The target is a PilZ domain-containing protein from Pseudomonas.

Target sequence: MSQTYQGTASVLLASRHLGVEPDECLNENVTVRLSESGTPTIARLEVDQPVQWPGHANHVEVRLPDGSVVKGVIVEINRQAEHAAWLTFSLDD

Starting nanobody binder: EVQLVESGGGLVKPGGSLRLSCAASGRTSGLRTMAWFRQAPGKEREFVSAIRRRGDTFYADSVKGRFTISRDNAKNSLYLQMNSLRAEDTAVYYCAASERIPFQLVDSNFDYWGQGTLVTVSS

Predicted complex (target, then binder):
Amino acid sequence: MSQTYQGTASVLLASRHLGVEPDECLNENVTVRLSESGTPTIARLEVDQPVQWPGHANHVEVRLPDGSVVKGVIVEINRQAEHAAWLTFSLDD
Amino acid sequence: EVQLVESGGGLVKPGGSLRLSCAASGRTSGLRTMAWFRQAPGKEREFVSAIRRRGDTFYADSVKGRFTISRDNAKNSLYLQMNSLRAEDTAVYYCAASERIPFQLVDSNFDYWGQGTLVTVSS
Repeated sequence: MSQTYQGTASVLLASRHLGVEPDECLNENVTVRLSESGTPTIARLEVDQPVQWPGHANHVEVRLPDGSVVKGVIVEINRQAEHAAWLTFSLDD
Repeated sequence: EVQLVESGGGLVKPGGSLRLSCAASGRTSGLRTMAWFRQAPGKEREFVSAIRRRGDTFYADSVKGRFTISRDNAKNSLYLQMNSLRAEDTAVYYCAASERIPFQLVDSNFDYWGQGTLVTVSS
């Protein structure tokens, strides 16, 4: 029932706020695990390497090798300063 | 439960065009992703194109620039405009739908399937 992807992806982390120019950090060739987080409307993204974060990150886009893009509003972030992090996000249509 | 019915298949010469339709019925309000797959004789079913409820589209490399997917959420219908058809496009075309955002565009990630419509591209 639940789906999971594990492999490389491009990960765009963004700070997008009304009336402010977006701050975006694109991370290429990231090793990720992407899974459904308890419900099909929330995904969990795990990264096992340091990535670049914008200040006040609130959006994520994950580009998969088949060209599909999974994206949405960040719900929760858990980050290690020098190590692996995970986040959950609401899957956009 | 959702039912999908394809139409619009037929015989067409190379370079020609066809437009496929797929009518969805039943509990369609939860369909987040709709797609076309195709299966040529003796081959595995392969991804052709997908569209999300808000209109994002995805295409297999082999059809990019020639095929256009669209959906009409009010009519619960999915379309595939196929231009510049080639012999290699000959296949049974299937409409598929998912209540999810698939992480990979493969047939095992789609919940509902039509019976298929045959497209033959031949001189």

The structures and binding effects described here are computed predictions rather than measurements.

## Step 1: P102M

P102M is predicted to leave the nanobody a far weaker binder, and the starting design remains the baseline. Pro102, in CDR3, only grazes target Gln3 and Val70, yet the variant cannot be placed reliably on the target. Proline's rigid ring may matter mainly for shaping the loop.

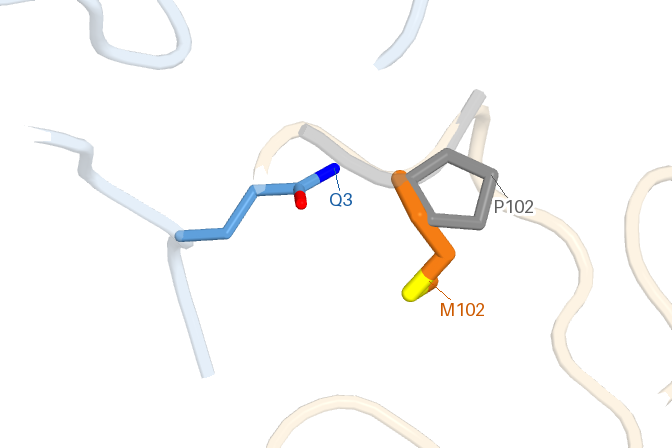
P102M beside target Gln3, with the old side chain in gray, the new one in orange and the target in blue. These views use one predicted model apiece and draw its polar contacts as dashes; the text goes by what most predictions agree on, which may be fewer bonds.

## Step 2: R54Y, F58L, R100W

Predicted binding for the R54Y, F58L and R100W variant is far weaker than for the baseline, which stands. In CDR2, Arg54 rests against target Asp93 and Phe58 against target Ser68. CDR3's Arg100 forms a salt bridge with target Glu36, hydrogen-bonds to the target's Met1 backbone and touches its Pro40. Tryptophan cannot supply that charge, but without a dependable model the cause stays open.

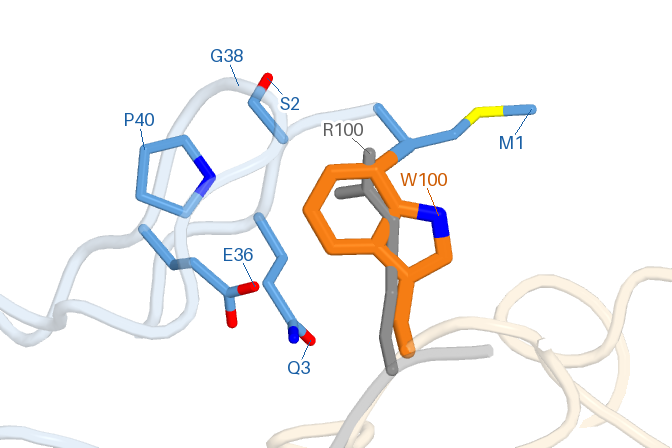
R100W near target Met1, Glu36 and Pro40.

## Step 3: R32F, F58I, F103L

Relative to the baseline, R32F, F58I and F103L are predicted to strongly disfavor complex formation and are discarded. Arg32, in CDR1, pairs with target Asp93 and hydrogen-bonds to the target's Leu91 backbone; phenylalanine can do neither. Phe103, in CDR3, nestles among target Gln3 to Tyr5, Leu34 to Glu36 and Val70, a pocket that leucine may underfill. The new contacts are uncertain.

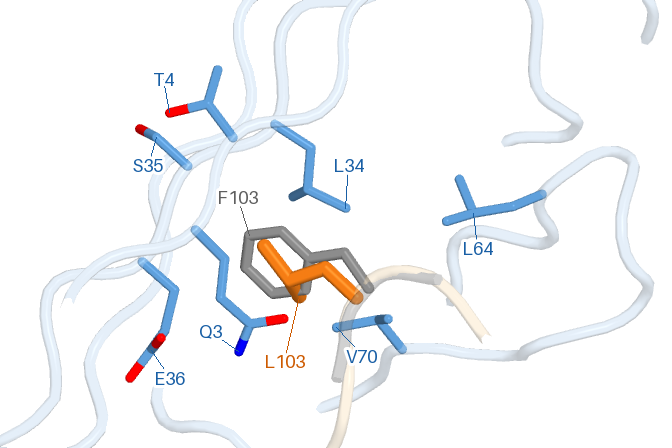
F103L among target Gln3, Leu34, Glu36 and Val70.

## Step 4: R52I, R53K, F103I

The computed consequence of R52I, R53K and F103I is greatly weakened binding, so none is kept. In CDR2, Arg52 hydrogen-bonds to the backbone of target Val69, and Arg53 forms a salt bridge with target Asp93. No reliable complex emerges, but the isoleucines remove both a hydrogen-bond donor and the pocket's aromatic ring, either of which could matter.

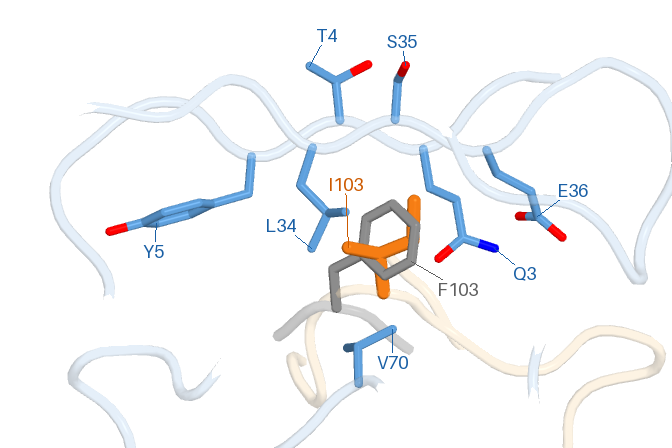
F103I among target Gln3, Tyr5, Leu34 and Val70.

## Step 5: R54N, F103H

R54N with F103H yields a much weaker predicted binder and is dropped. Asparagine shortens the side chain beside target Asp93, while histidine offers a smaller, more polar ring to target Leu34 and Val70. Poorer packing is plausible, although the variant's position is too uncertain to confirm it.

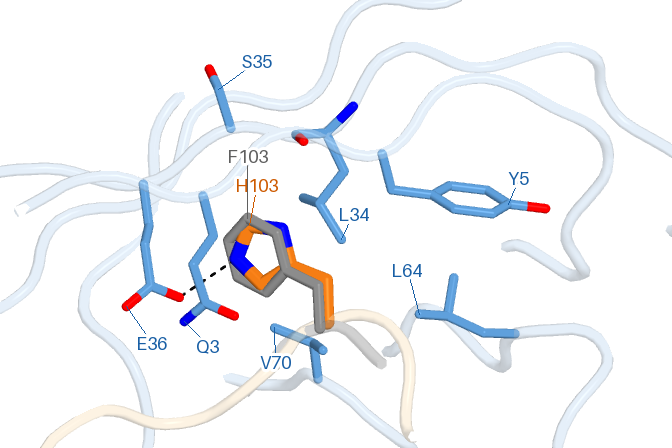
F103H among target Tyr5, Leu34, Leu64 and Val70.

## Step 6: R32Y, F58Y

Modelled binding strength with R32Y and F58Y is lower than for the baseline, which is retained. Binder Tyr32 lies against target Thr41 and Asp93 without arginine's salt bridge or hydrogen bond. Binder Tyr58 leaves target Ser68 and just brushes Val69. Hydrogen bonds from binder Arg52 and Leu105 also disappear, and new contacts elsewhere apparently fail to compensate.

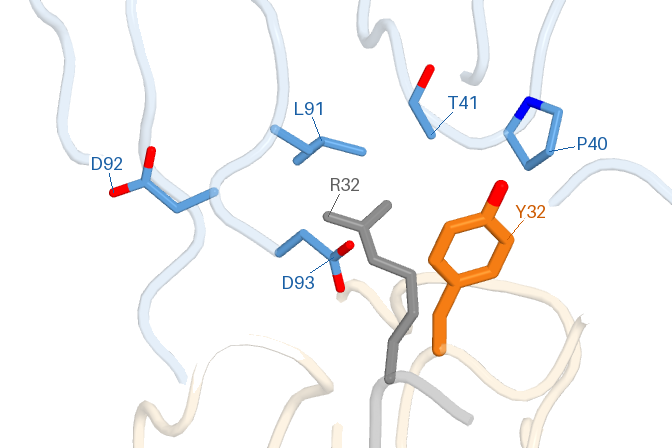
R32Y near target Thr41, Leu91 and Asp93.

## Step 7: R52F, P102Y

R52F and P102Y are expected to disfavor complex formation sharply, leaving the baseline unchanged. Phenylalanine cannot donate arginine's hydrogen bond to target Val69. As in step 1, a variant lacking binder Pro102 has no trustworthy placement, consistent with a structural role for the proline, though R52F may contribute.

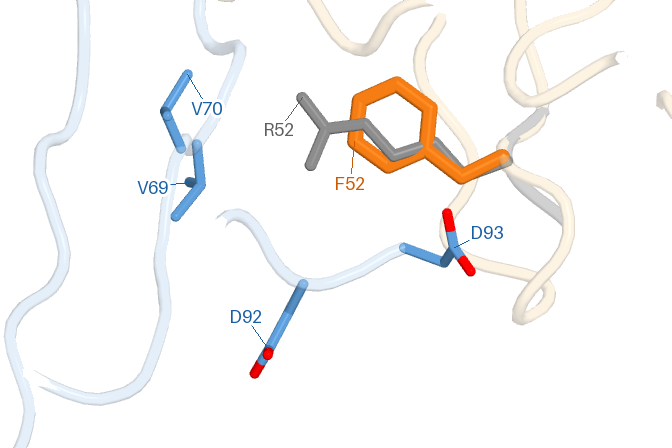
R52F near target Val69 and Asp93, with the variant superimposed on the baseline's pose.

## Step 8: R32Y, R52K

The predicted result of R32Y and R52K is weakened binding, and the pair is set aside. Both new side chains touch target Asp93, but position 32 loses its salt bridge, and the hydrogen bonds to target Leu91 and Val69 vanish. The resemblance to step 6 points tentatively to the shared R32Y.

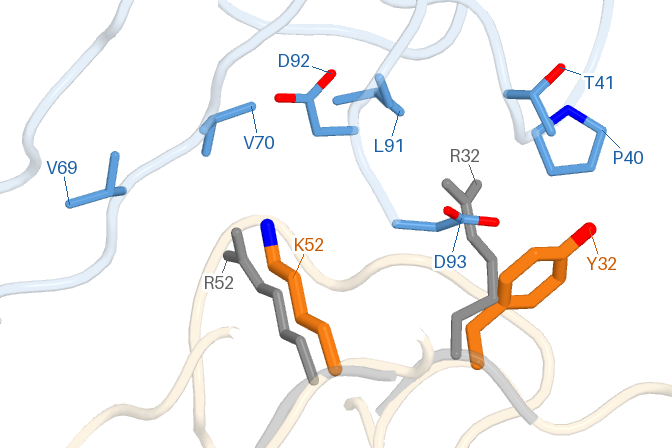
R32Y and R52K near target Val69, Leu91 and Asp93.

## Step 9: R100H, F103M

R100H and F103M make the nanobody a weaker binder in the model and are not adopted. Binder His100 merely touches target Met1, without the salt bridge to Glu36. Binder Met103 keeps the backbone hydrogen bond to target Gln3 and adds one to Ser68, but loses target Thr4, Tyr5 and Val70. Either lost charge or reduced packing could be responsible.

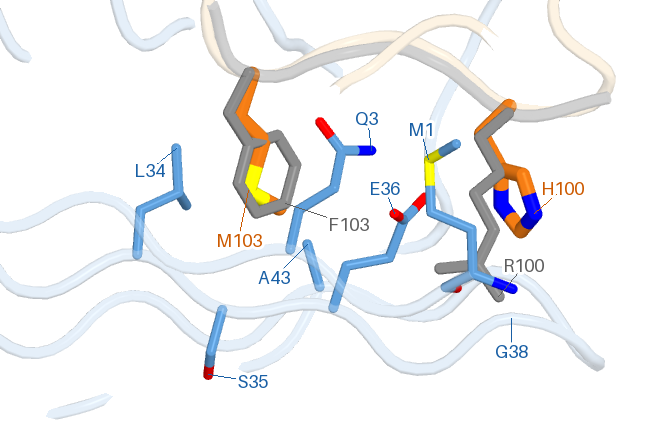
F103M and R100H near target Met1, Gln3, Leu34 and Glu36.

## Step 10: R53Y, F58N, F103W

Predicted binding with R53Y, F58N and F103W is about level with the baseline, which stays in place. Binder Trp103 preserves most pocket contacts and reaches target Leu91. Binder Tyr53 exchanges the salt bridge to target Asp93 for a backbone hydrogen bond, while Asn58 disengages from the target. The pocket seems to accept a larger aromatic ring, although gains and losses may be cancelling.

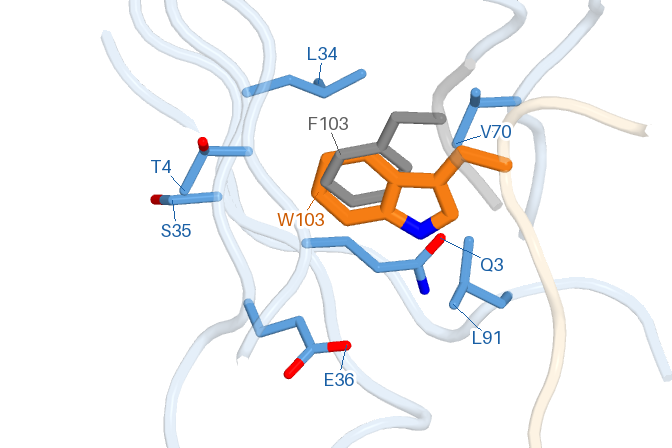
F103W among target Gln3, Leu34, Val70 and Leu91.

## Step 11: L105R

Relative to the baseline, L105R is predicted to disfavor complex formation and is rejected. Leu105, in CDR3, rests on target Ser68 and hydrogen-bonds through its backbone to target Asp66. Arginine adds hydrogen bonds to target Asp66, Gly67 and Ser68, but binder Phe58 and Phe103 lose contact with target Ser68 and Tyr5, respectively. The extra bonds may not repay the lost packing and the cost of stripping water from a charge.

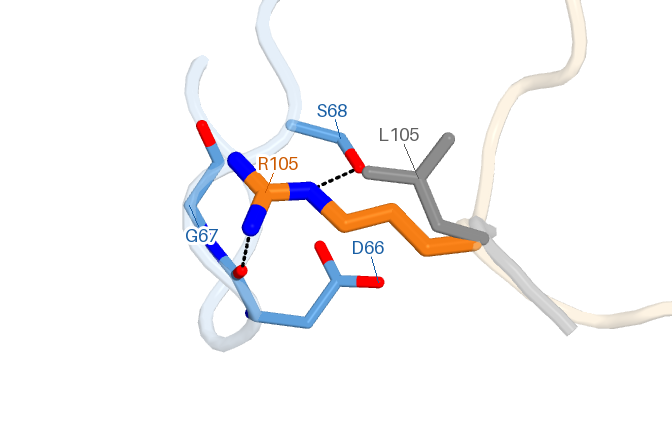
L105R beside target Asp66, Gly67 and Ser68.

## Step 12: F103T, L105N

The expected consequence of F103T and L105N is severely weakened binding, so the baseline holds. Small polar residues replace two hydrophobic CDR3 side chains, probably sacrificing packing in the pocket and against target Ser68. The modelled complex is too uncertain to show this directly.

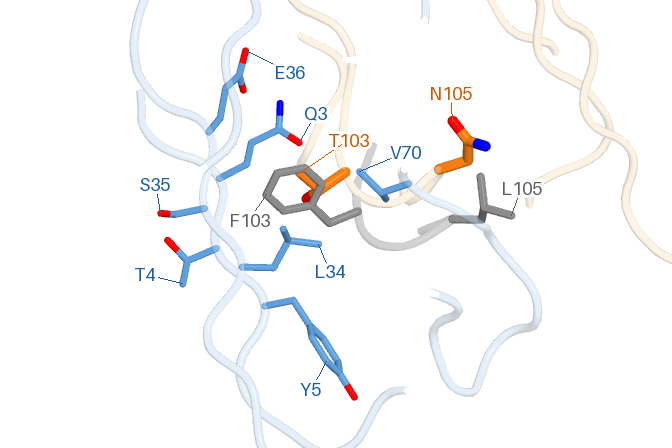
F103T and L105N with target Gln3, Tyr5, Leu34 and Val70.

## Step 13: L105F

L105F leaves the nanobody a stronger predicted binder and enters the baseline. Like leucine, phenylalanine contacts target Ser68 and keeps the backbone hydrogen bond to target Asp66. Nearby, binder Phe103 trades target Val70 for Leu91. A broad, uncharged ring may fit this surface better than leucine or arginine, although the contacts explain little of the gain.

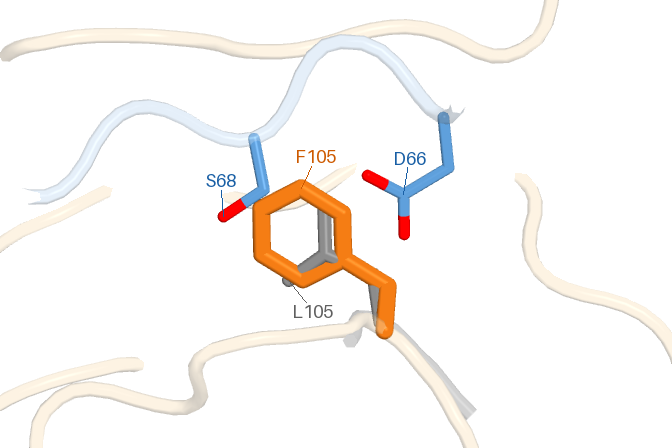
L105F beside target Asp66 and Ser68.

## Step 14: R52K, Q104E

Computed binding strength with R52K and Q104E is higher than for the baseline, and both are carried forward. Binder Lys52 retains the hydrogen bond to the target's Val69 backbone but loses one that arginine makes to target Ser68 in the preceding baseline. In CDR3, Glu104 still lies against target Tyr5, while bringing a like charge near target Asp66. These contacts do not account for the improvement.

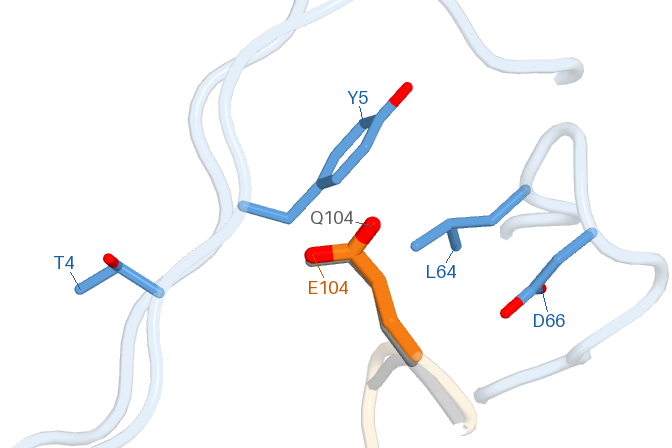
Q104E near target Tyr5 and Asp66.

## Step 15: F58Y, V106I, F110Y

F58Y, V106I and F110Y together are predicted to favor complex formation and join the baseline. Binder Tyr58 keeps contact with target Val69 but leaves Ser68. Binder Phe105 gains packing against target Asp66, while binder Pro102 loses a backbone hydrogen bond to target Ser68. CDR3 positions 106 and 110 make no persistent target contact before or after, so any effect is presumably indirect. No single mutation can be credited.

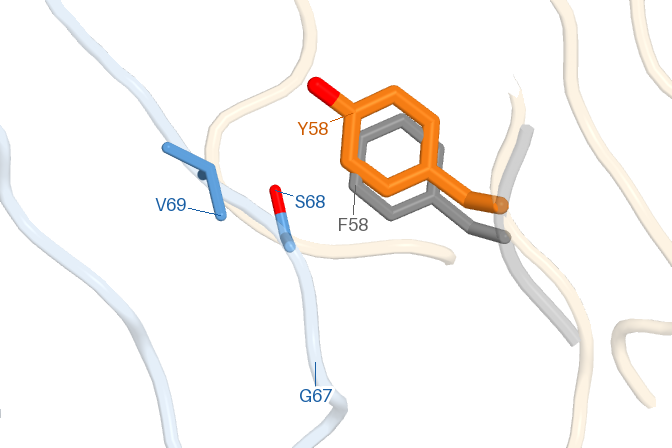
F58Y beside target Gly67, Ser68 and Val69.

## Step 16: R32Y

The modelled consequence of R32Y alone is greatly weakened binding, so arginine stays. Tyrosine touches target Asp93 but forfeits both the salt bridge to it and the hydrogen bond to the target's Leu91 backbone. With other contacts unchanged, this supports the inference from steps 6 and 8 that aromatic packing cannot replace these polar interactions.

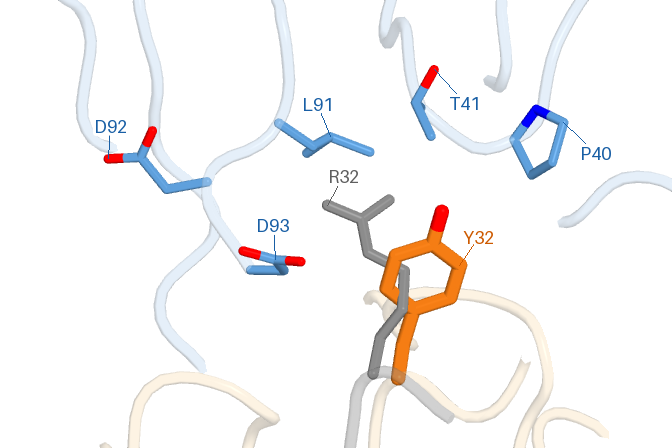
R32Y with target Thr41, Leu91 and Asp93.

## Step 17: R53S, F105I, N109R

R53S, F105I and N109R give a far weaker predicted binder and are discarded. Serine removes a charge paired with target Asp93, isoleucine removes the ring against target Asp66 and Ser68, and arginine adds bulk where CDR3's Asn109 only skims target Gln3. Any could contribute, and the variant has no reliable placement.

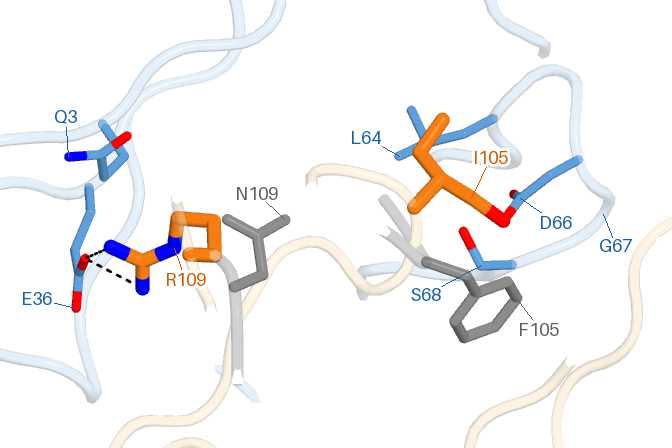
F105I and N109R near target Gln3, Asp66 and Ser68.

## Step 18: R54E, I101F

Predicted binding with R54E and I101F is far below the baseline, and neither is kept. In CDR3, Phe101 retains the backbone hydrogen bond to target Gln3 and adds packing against target Thr41 and Leu91 to Asp93, but binder Arg32 loses its bond to target Leu91. Binder Glu54 still touches target Asp93, now with a like charge. Repulsion, crowding by the ring, or both may outweigh the added contact.

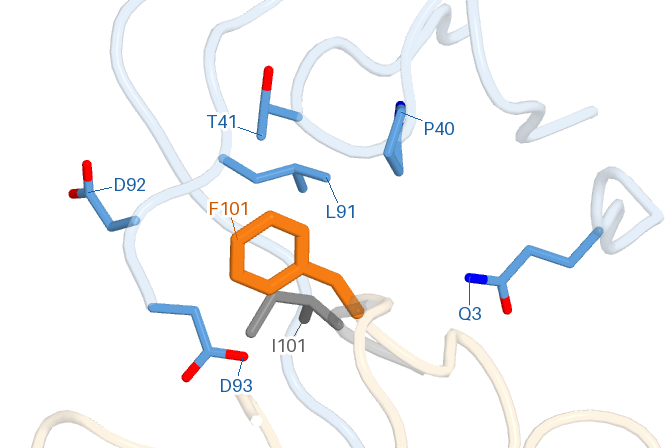
I101F near target Gln3, Thr41, Leu91 and Asp93.

## The final design and the target's preferences

The best design comes from step 15 and carries R52K, F58Y, Q104E, L105F, V106I and F110Y. It is predicted to bind far more strongly than the starting nanobody, with a confidently modelled interface.

Final sequence: EVQLVESGGGLVKPGGSLRLSCAASGRTSGLRTMAWFRQAPGKEREFVSAIKRRGDTYYADSVKGRFTISRDNAKNSLYLQMNSLRAEDTAVYYCAASERIPFEFIDSNYDYWGQGTLVTVSS

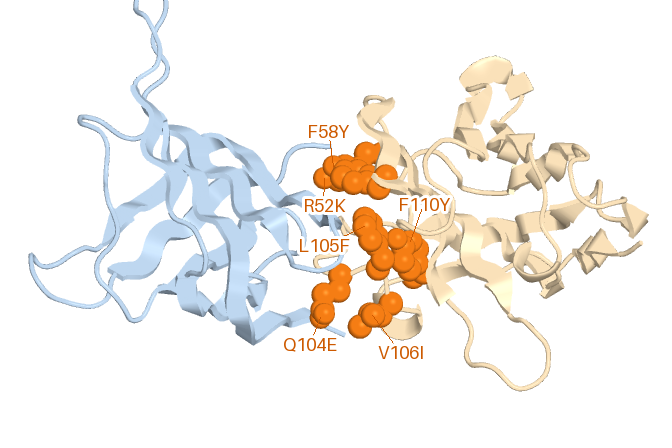
The final complex, with the target in pale blue, the binder in pale orange and the mutated side chains as orange spheres.

The predictions favor positive charge around the target's acidic Asp93, supplied by binder Arg32, Arg53 and Arg54, with the clearest evidence for Arg32. Alongside them, arginine or lysine at binder position 52 donates a hydrogen bond to target Val69, binder Tyr58 packs against that residue, and binder Asp56 pairs with target Lys71.

In CDR3, they favor a large aromatic side chain at 103 for the pocket around target Leu34, phenylalanine at 105 against target Asp66 and Ser68, and proline at 102. Binder Arg100, Ile101 and Glu104 contact target Met1, Gln3 and Tyr5, respectively, though their individual contributions are untested.

The changes to avoid are aromatic residues at 32, arginine at 105 and loss of Pro102, and, less certainly, smaller or polar residues at 103 and an acid at 54. Added contacts alone do not ensure stronger predicted binding when existing ones are lost.